# Minibinder designs against a Bacteroidota transcriptional regulator

The target was a transcriptional regulator from unclassified Bacteroidota, possibly a single domain of it.

Target sequence: MEDTQQEVEFSGPYESAFDVLEDPDRTANLKVRSKLMRRLDDYLREEGLTQEEAADRLNVPQSRISFLVNGKISKFTIDYLLNMCTRAGIEVDVTFRGSRAADPPQ

Starting minibinder: MKELDEELTEAAFKEVKKKFPNVKKSDIKLLKDEKGNIILKVKDKEYIISKSYPESVLEKLLLKGELKDKKDFIEKAIKNYLNQ

Predicted starting complex, target first:
């Protein structure tokens, strides 16, 4: 019998939006990805590209364009998005703000 | 299923009241279930305002703008739900 298999059933682990928001590493990463995705969305709109044309232009599968347009941040890494920006001719600069890392936590 | 804290419940009440001015704070509960859903309960009706991640509305909200904390998330998730 497959008791160990059953149905652990792909039911988990489940996580809520709060589990993500409580993890500063994940939220910082998601925020960077969201900015890159917004810029790529703007690019697609500015160029008037269909999803098929965008996939060809950016040299990615069309499913990736669909994930981009539907805002599926979890389907991308920062590396993947930066490569798409490069192929689009989008120059990405990184700016830092805020206090130095040694500021005492509250 | 667990009730979320009062600060988050107050944030939820504030957003619901904007659309339904006669609602009372006692009518509102904010709950989280074991499947990662966040649920707004208004009197005897329950509404899933956020599913488990990554199906959660969290990603949609992040793409619309800044998202500061759980309180801000609740406010925006309810606003999103009520406008759809």

All structures and outcomes here are computed predictions, not laboratory measurements.

## 1. Y53F and L58K

Substituting Y53F and L58K in the starting binder, the first reference, was predicted to be strongly deleterious. Loop residue Y53 had formed a backbone hydrogen bond with target E15 and packed against E15 and V20, while L58 in helix 2 had rested on target A17, V20 and L21. No reliable complex emerged. Burying lysine in that nonpolar patch could be costly, though the lost tyrosine hydroxyl may also have mattered.

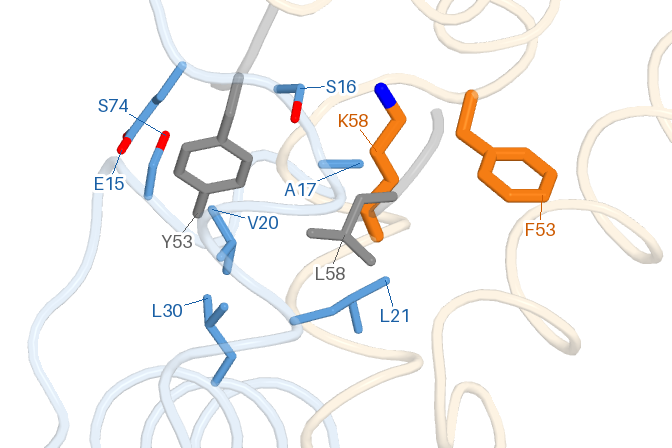
Y53F and L58K overlaid on the reference pose near target E15, A17, V20 and L21, with old side chains gray, new ones orange and target residues blue. Throughout, dashed lines are the polar contacts of just the one model drawn; a bond that most other predictions lack is treated as absent in the text.

## 2. L63F and A77I

L63F with A77I ranked much lower than the reference. L63 in helix 2 had fitted against target S34, G71 and I73, whereas A77 in helix 3 had no steady target contact. The variant's placement was uncertain, perhaps because a rigid ring crowded the interface or isoleucine disturbed the binder's own packing.

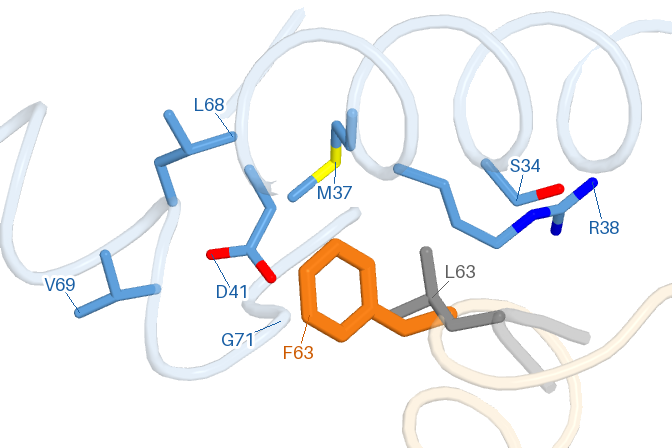
L63F beside target S34, M37, R38 and G71.

## 3. E59Y and K70L

The calculation strongly disfavored E59Y with K70L. E59 in helix 2 had hydrogen-bonded to the backbone of target I73 and S74. K70 in helix 3 had lain against target F18 and formed a salt bridge with E22. Both charged groups were removed, and the design had no dependable binding mode.

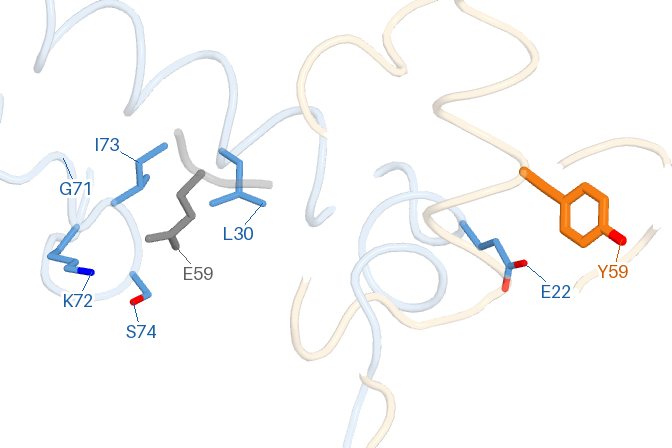
E59Y overlaid on the reference pose near target I73 and S74.

## 4. E46K and K70P

E46K with K70P was predicted to impair binding severely. E46 in strand 3 had no lasting target contact, but proline at 70 removed the charge that paired with target E22 and could distort helix 3. The complex was left unresolved.

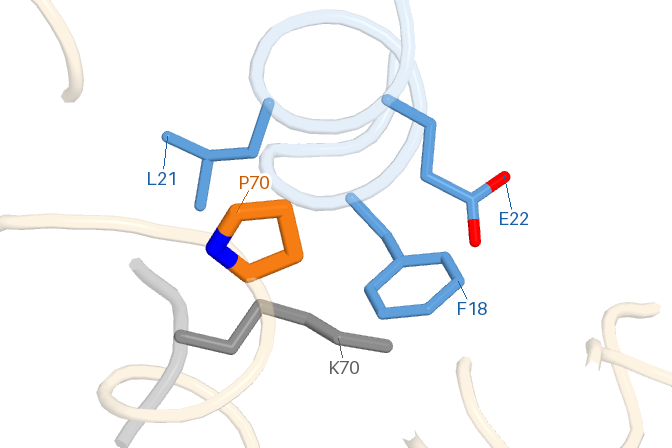
K70P beside target F18, L21 and E22.

## 5. K43G and Y53I

With K43G and Y53I, the modelled interface deteriorated sharply, and no convincing arrangement remained. Loop residue K43 had not consistently touched the target, though glycine could loosen the fold. Isoleucine at 53 might have altered the loop's backbone bond to target E15 or its fit against V20.

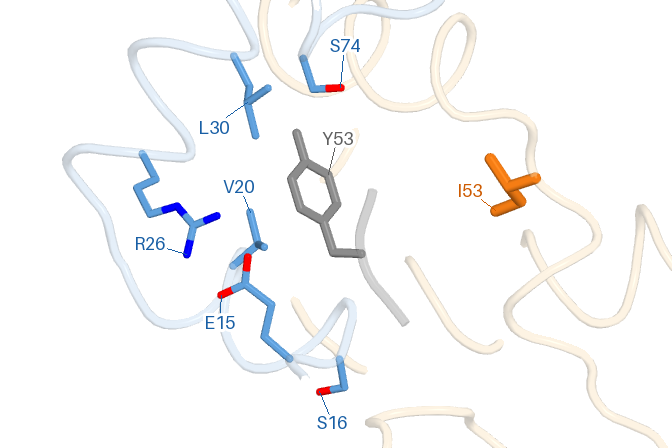
Y53I overlaid on the reference pose near target E15, S16 and V20.

## 6. K35N and E59L

K35N with E59L ranked far lower. Loop residue K35 had leaned on target Y14, a contact that the shorter asparagine might not reach, and leucine could not accept E59's hydrogen bonds from the target backbone. The binder was not placed with confidence.

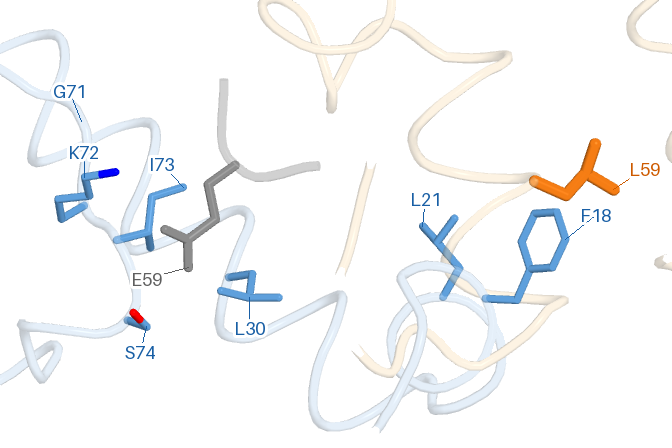
E59L overlaid on the reference pose near target K72, I73 and S74.

## 7. F73H and I74L

The helix 3 substitutions F73H and I74L were heavily disfavored by the calculation. F73 had covered target A17, F18 and L21, with I74 also against F18. The variant gave no trustworthy complex. Polar histidine plausibly suited this greasy surface poorly, although the two effects were not separated.

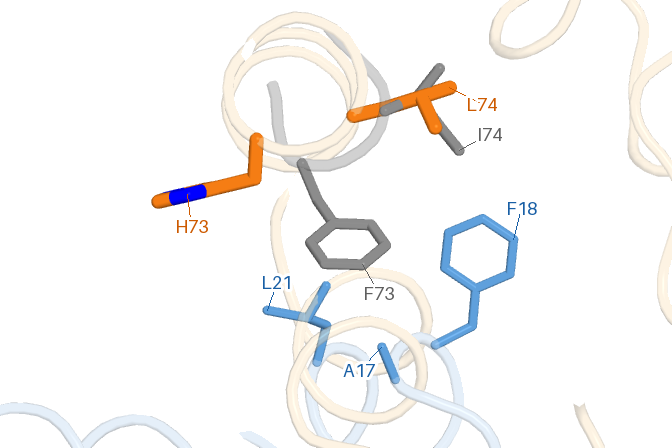
F73H and I74L overlaid on the reference pose near target A17, F18 and L21.

## 8. E59M

E59M alone was predicted to be highly deleterious, leaving the binding mode undefined. Methionine offered a flexible chain for packing on target I73 but no carboxylate. This suggested that the hydrogen bonds to the backbone of target I73 and S74 were important, consistent with the tyrosine and leucine designs.

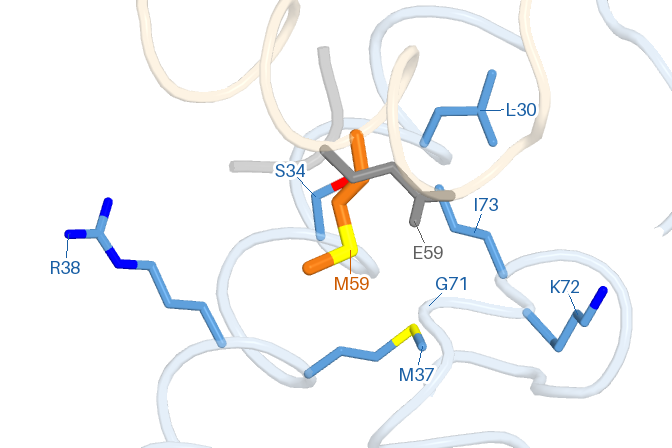
E59M near target G71, K72 and I73.

## 9. K70P

K70P by itself ranked much lower and yielded no credible complex, so it could account for design 4 without E46K. The cause could have been helix distortion, the missing salt bridge to target E22, or lost packing on target F18.

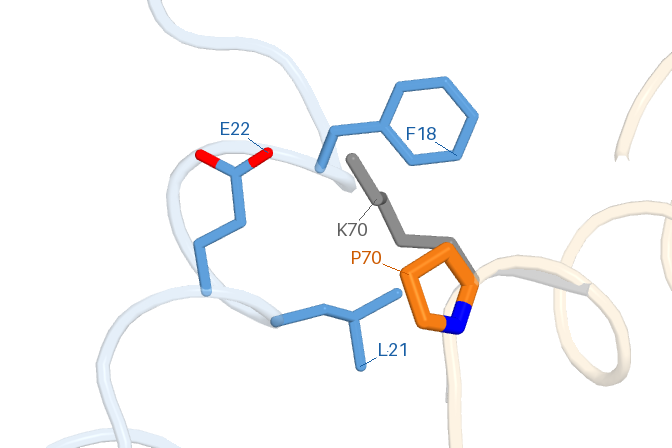
K70P overlaid on the reference pose near target F18, L21 and E22.

## 10. L58F

L58F was predicted to impair binding. The ring kept leucine's contacts with target A17, V20 and L21 and also reached target L30. Binder E59 gained a hydrogen bond to target S74, but binder L62 lost its backbone hydrogen bond to target R38. The extra bulk may have shifted helix 2 enough to offset the added packing.

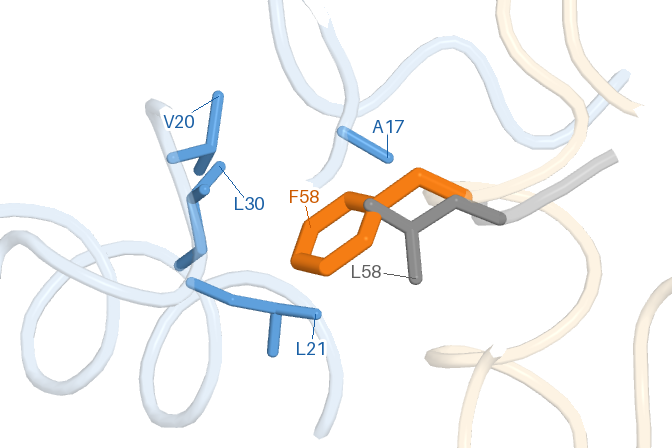
L58F against target A17, V20, L21 and L30.

## 11. Y53L and S56Y

Y53L with S56Y caused a large deterioration in the modelled interface. Leucine replaced the ring that had lain on target E15 and V20, while a bulky tyrosine replaced a loop serine that only grazed target A17. Either could explain why the binder found no settled position. Y53 had so far been changed only alongside other residues, so its own importance was uncertain.

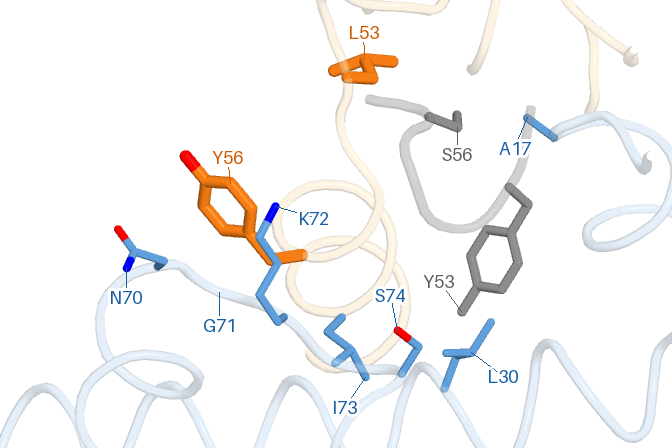
Y53L and S56Y overlaid on the reference pose near target A17, L30, I73 and S74.

## 12. I74T

I74T was predicted to be beneficial and became the reference. Isoleucine had packed on target F18, which the smaller, polar threonine only brushed. Elsewhere, binder K32 gained a salt bridge with target D19 and binder I38 met target S16, while binder Y53 stopped packing on E15. The local contact did not explain the gain, but a smaller side chain may have let the binder's strands settle closer to the target.

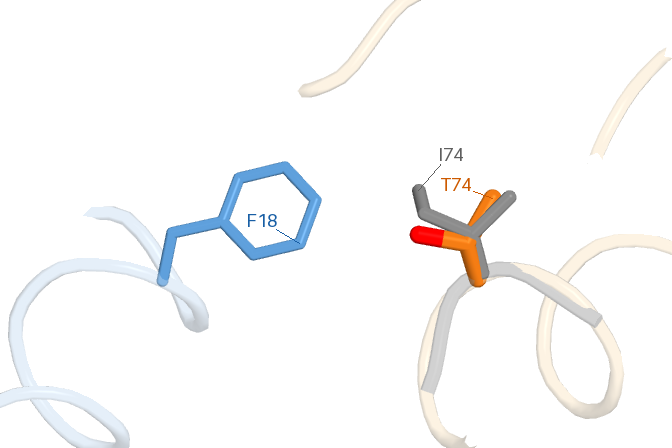
I74T beside target F18.

## 13. E34V and L67Q

E34V with L67Q ranked far below the new reference, with no reliable docking. Both were loop residues at the margin: E34 had skimmed target Y14, and L67 target L21 and K31. Such light contacts did not explain the loss, which might have reflected altered loop conformations.

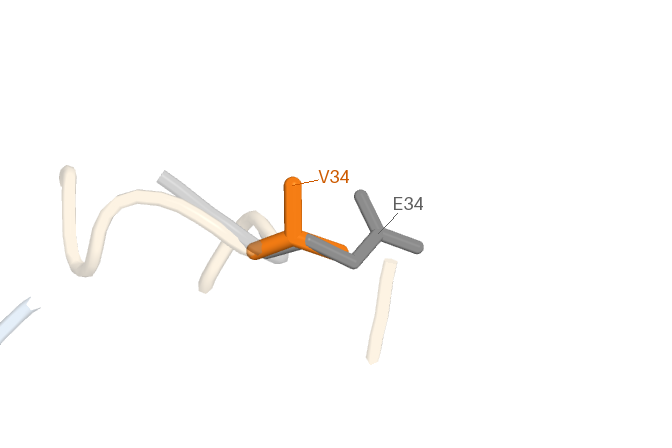
E34V overlaid on the reference pose, with no target residue close enough to draw.

## 14. E34K and D69A

The calculation strongly disfavored E34K with D69A and could not position the binder securely. These loop residues had made only glancing contact with target Y14 and L21, respectively, leaving the result unexplained. Removing acidic groups might have changed the electrostatics or destabilized the start of helix 3.

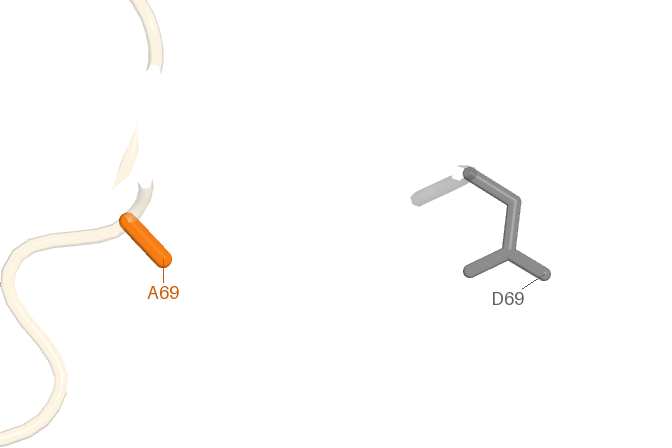
D69A overlaid on the reference pose, with no target residue near enough to show.

## 15. L8G and L63F

L8G with L63F was predicted to be severely deleterious, and the complex was poorly defined. Glycine removed the packing of L8 on target F18 and could weaken helix 1. Phenylalanine again replaced the leucine facing target S34, G71 and I73. Its presence here and in design 2 made it suspect, but it was never tested alone.

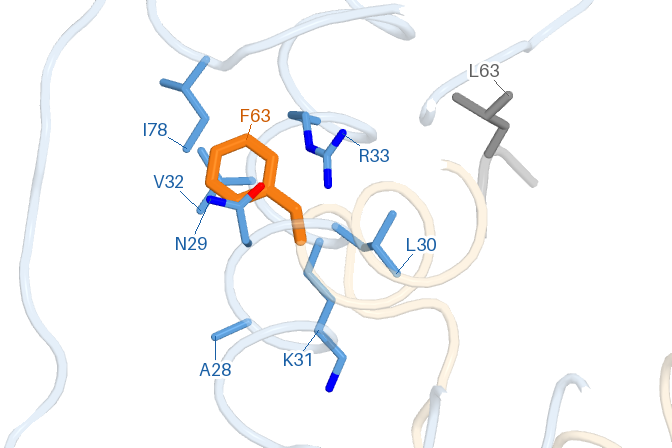
L63F overlaid on the reference pose near target L30, K31 and R33.

## 16. S50D and L63M

With S50D and L63M the modelled interface improved, and this design became the reference, retaining I74T. In strand 3, D50 scarcely touched target A17, like the serine before it. M63 kept leucine's contacts with target S34, G71 and I73 and extended to M37 and R38. Binder L30 also gained packing on target F18, and binder E59 a further hydrogen bond to target S74. A flexible, unbranched chain may have suited the site at 63, but neither substitution was isolated.

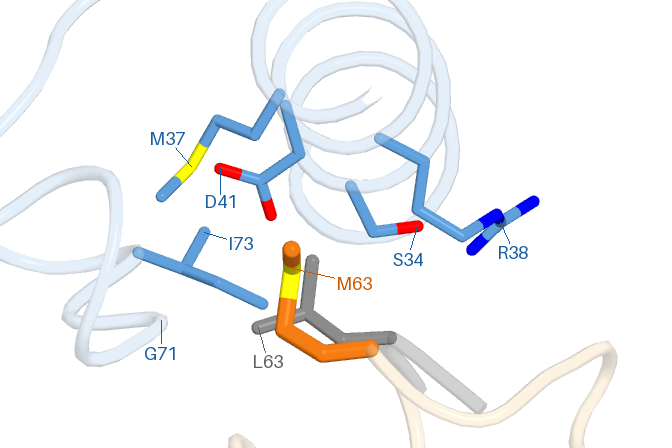
L63M against target S34, M37, R38, G71 and I73.

## 17. E59A

E59A ranked much lower than the updated reference. Alanine still touched target I73 but lost glutamate's hydrogen bonds to I73 and S74 and its packing on S74. The binder shifted, and its L30 lost contact with target F18. Together with E59M, this implied that the carboxylate helped hold the whole binder in place.

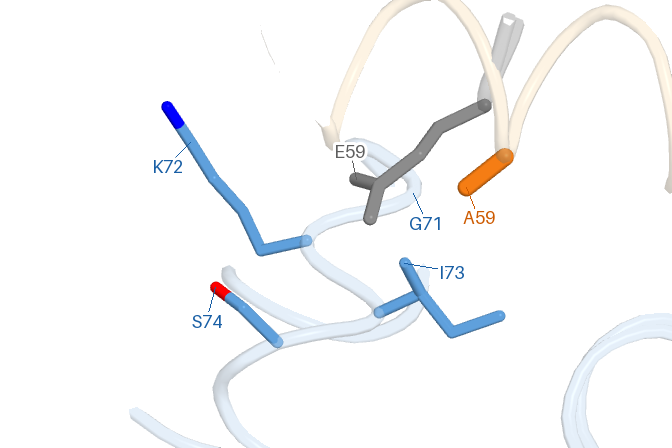
E59A near target G71, K72, I73 and S74.

## 18. M63E and T74A

M63E with T74A was predicted to impair binding greatly, and no stable placement was found. Glutamate put a charge where methionine had packed against target M37, I73 and their neighbors, a likely penalty despite the nearby target R38. T74 had only lightly touched target F18, but a contribution from alanine could not be excluded.

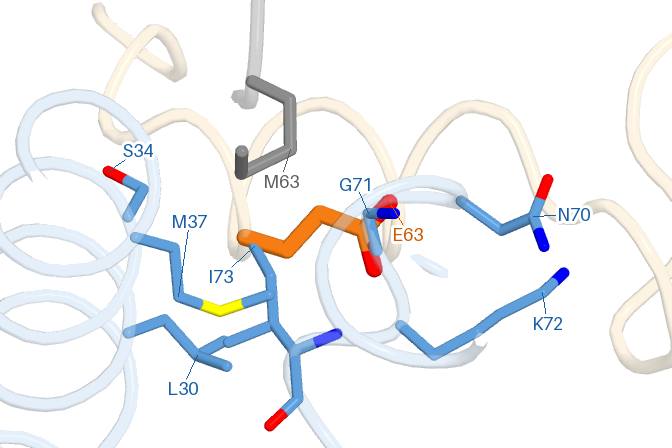
M63E overlaid on the reference pose near target S34, M37, G71 and I73.

## What the predictions favored

Design 16, carrying S50D, L63M and I74T, was the best overall. It ranked far higher than the start and had a confidently predicted interface.

Final sequence: MKELDEELTEAAFKEVKKKFPNVKKSDIKLLKDEKGNIILKVKDKEYIIDKSYPESVLEKLLMKGELKDKKDFTEKAIKNYLNQ

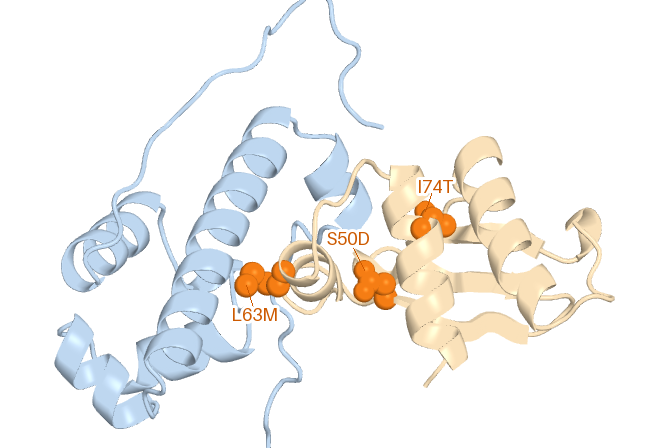
The final complex, with the target pale blue, the binder pale orange and the substituted side chains as orange spheres.

The predictions favored nonpolar cover for target A17, F18, V20 and L21. Binder L4, L8, L30, I38 and F73 surrounded F18, while L58 lay on the other three and ranked higher than phenylalanine. At 74, threonine was preferred to isoleucine. Binder K32 and K70 bordered this patch with salt bridges to target D19 and E22, and Y53 supplied a backbone hydrogen bond to target E15.

Along helix 2, the calculation favored glutamate at 59, hydrogen-bonded to target I73 and S74. Binder L62 packed on target L30 and I73, and its backbone bonded to R38. A flexible nonpolar chain at 63 appeared to suit the site around target M37, although methionine arrived together with D50.

The clearest things to avoid were losing the carboxylate at 59, proline at 70 and an aromatic ring at 58. Paired substitutions gave weaker warnings against charge at 58 or 63, phenylalanine at 63, histidine at 73, glycine at 8, and changes to Y53 or the peripheral loops.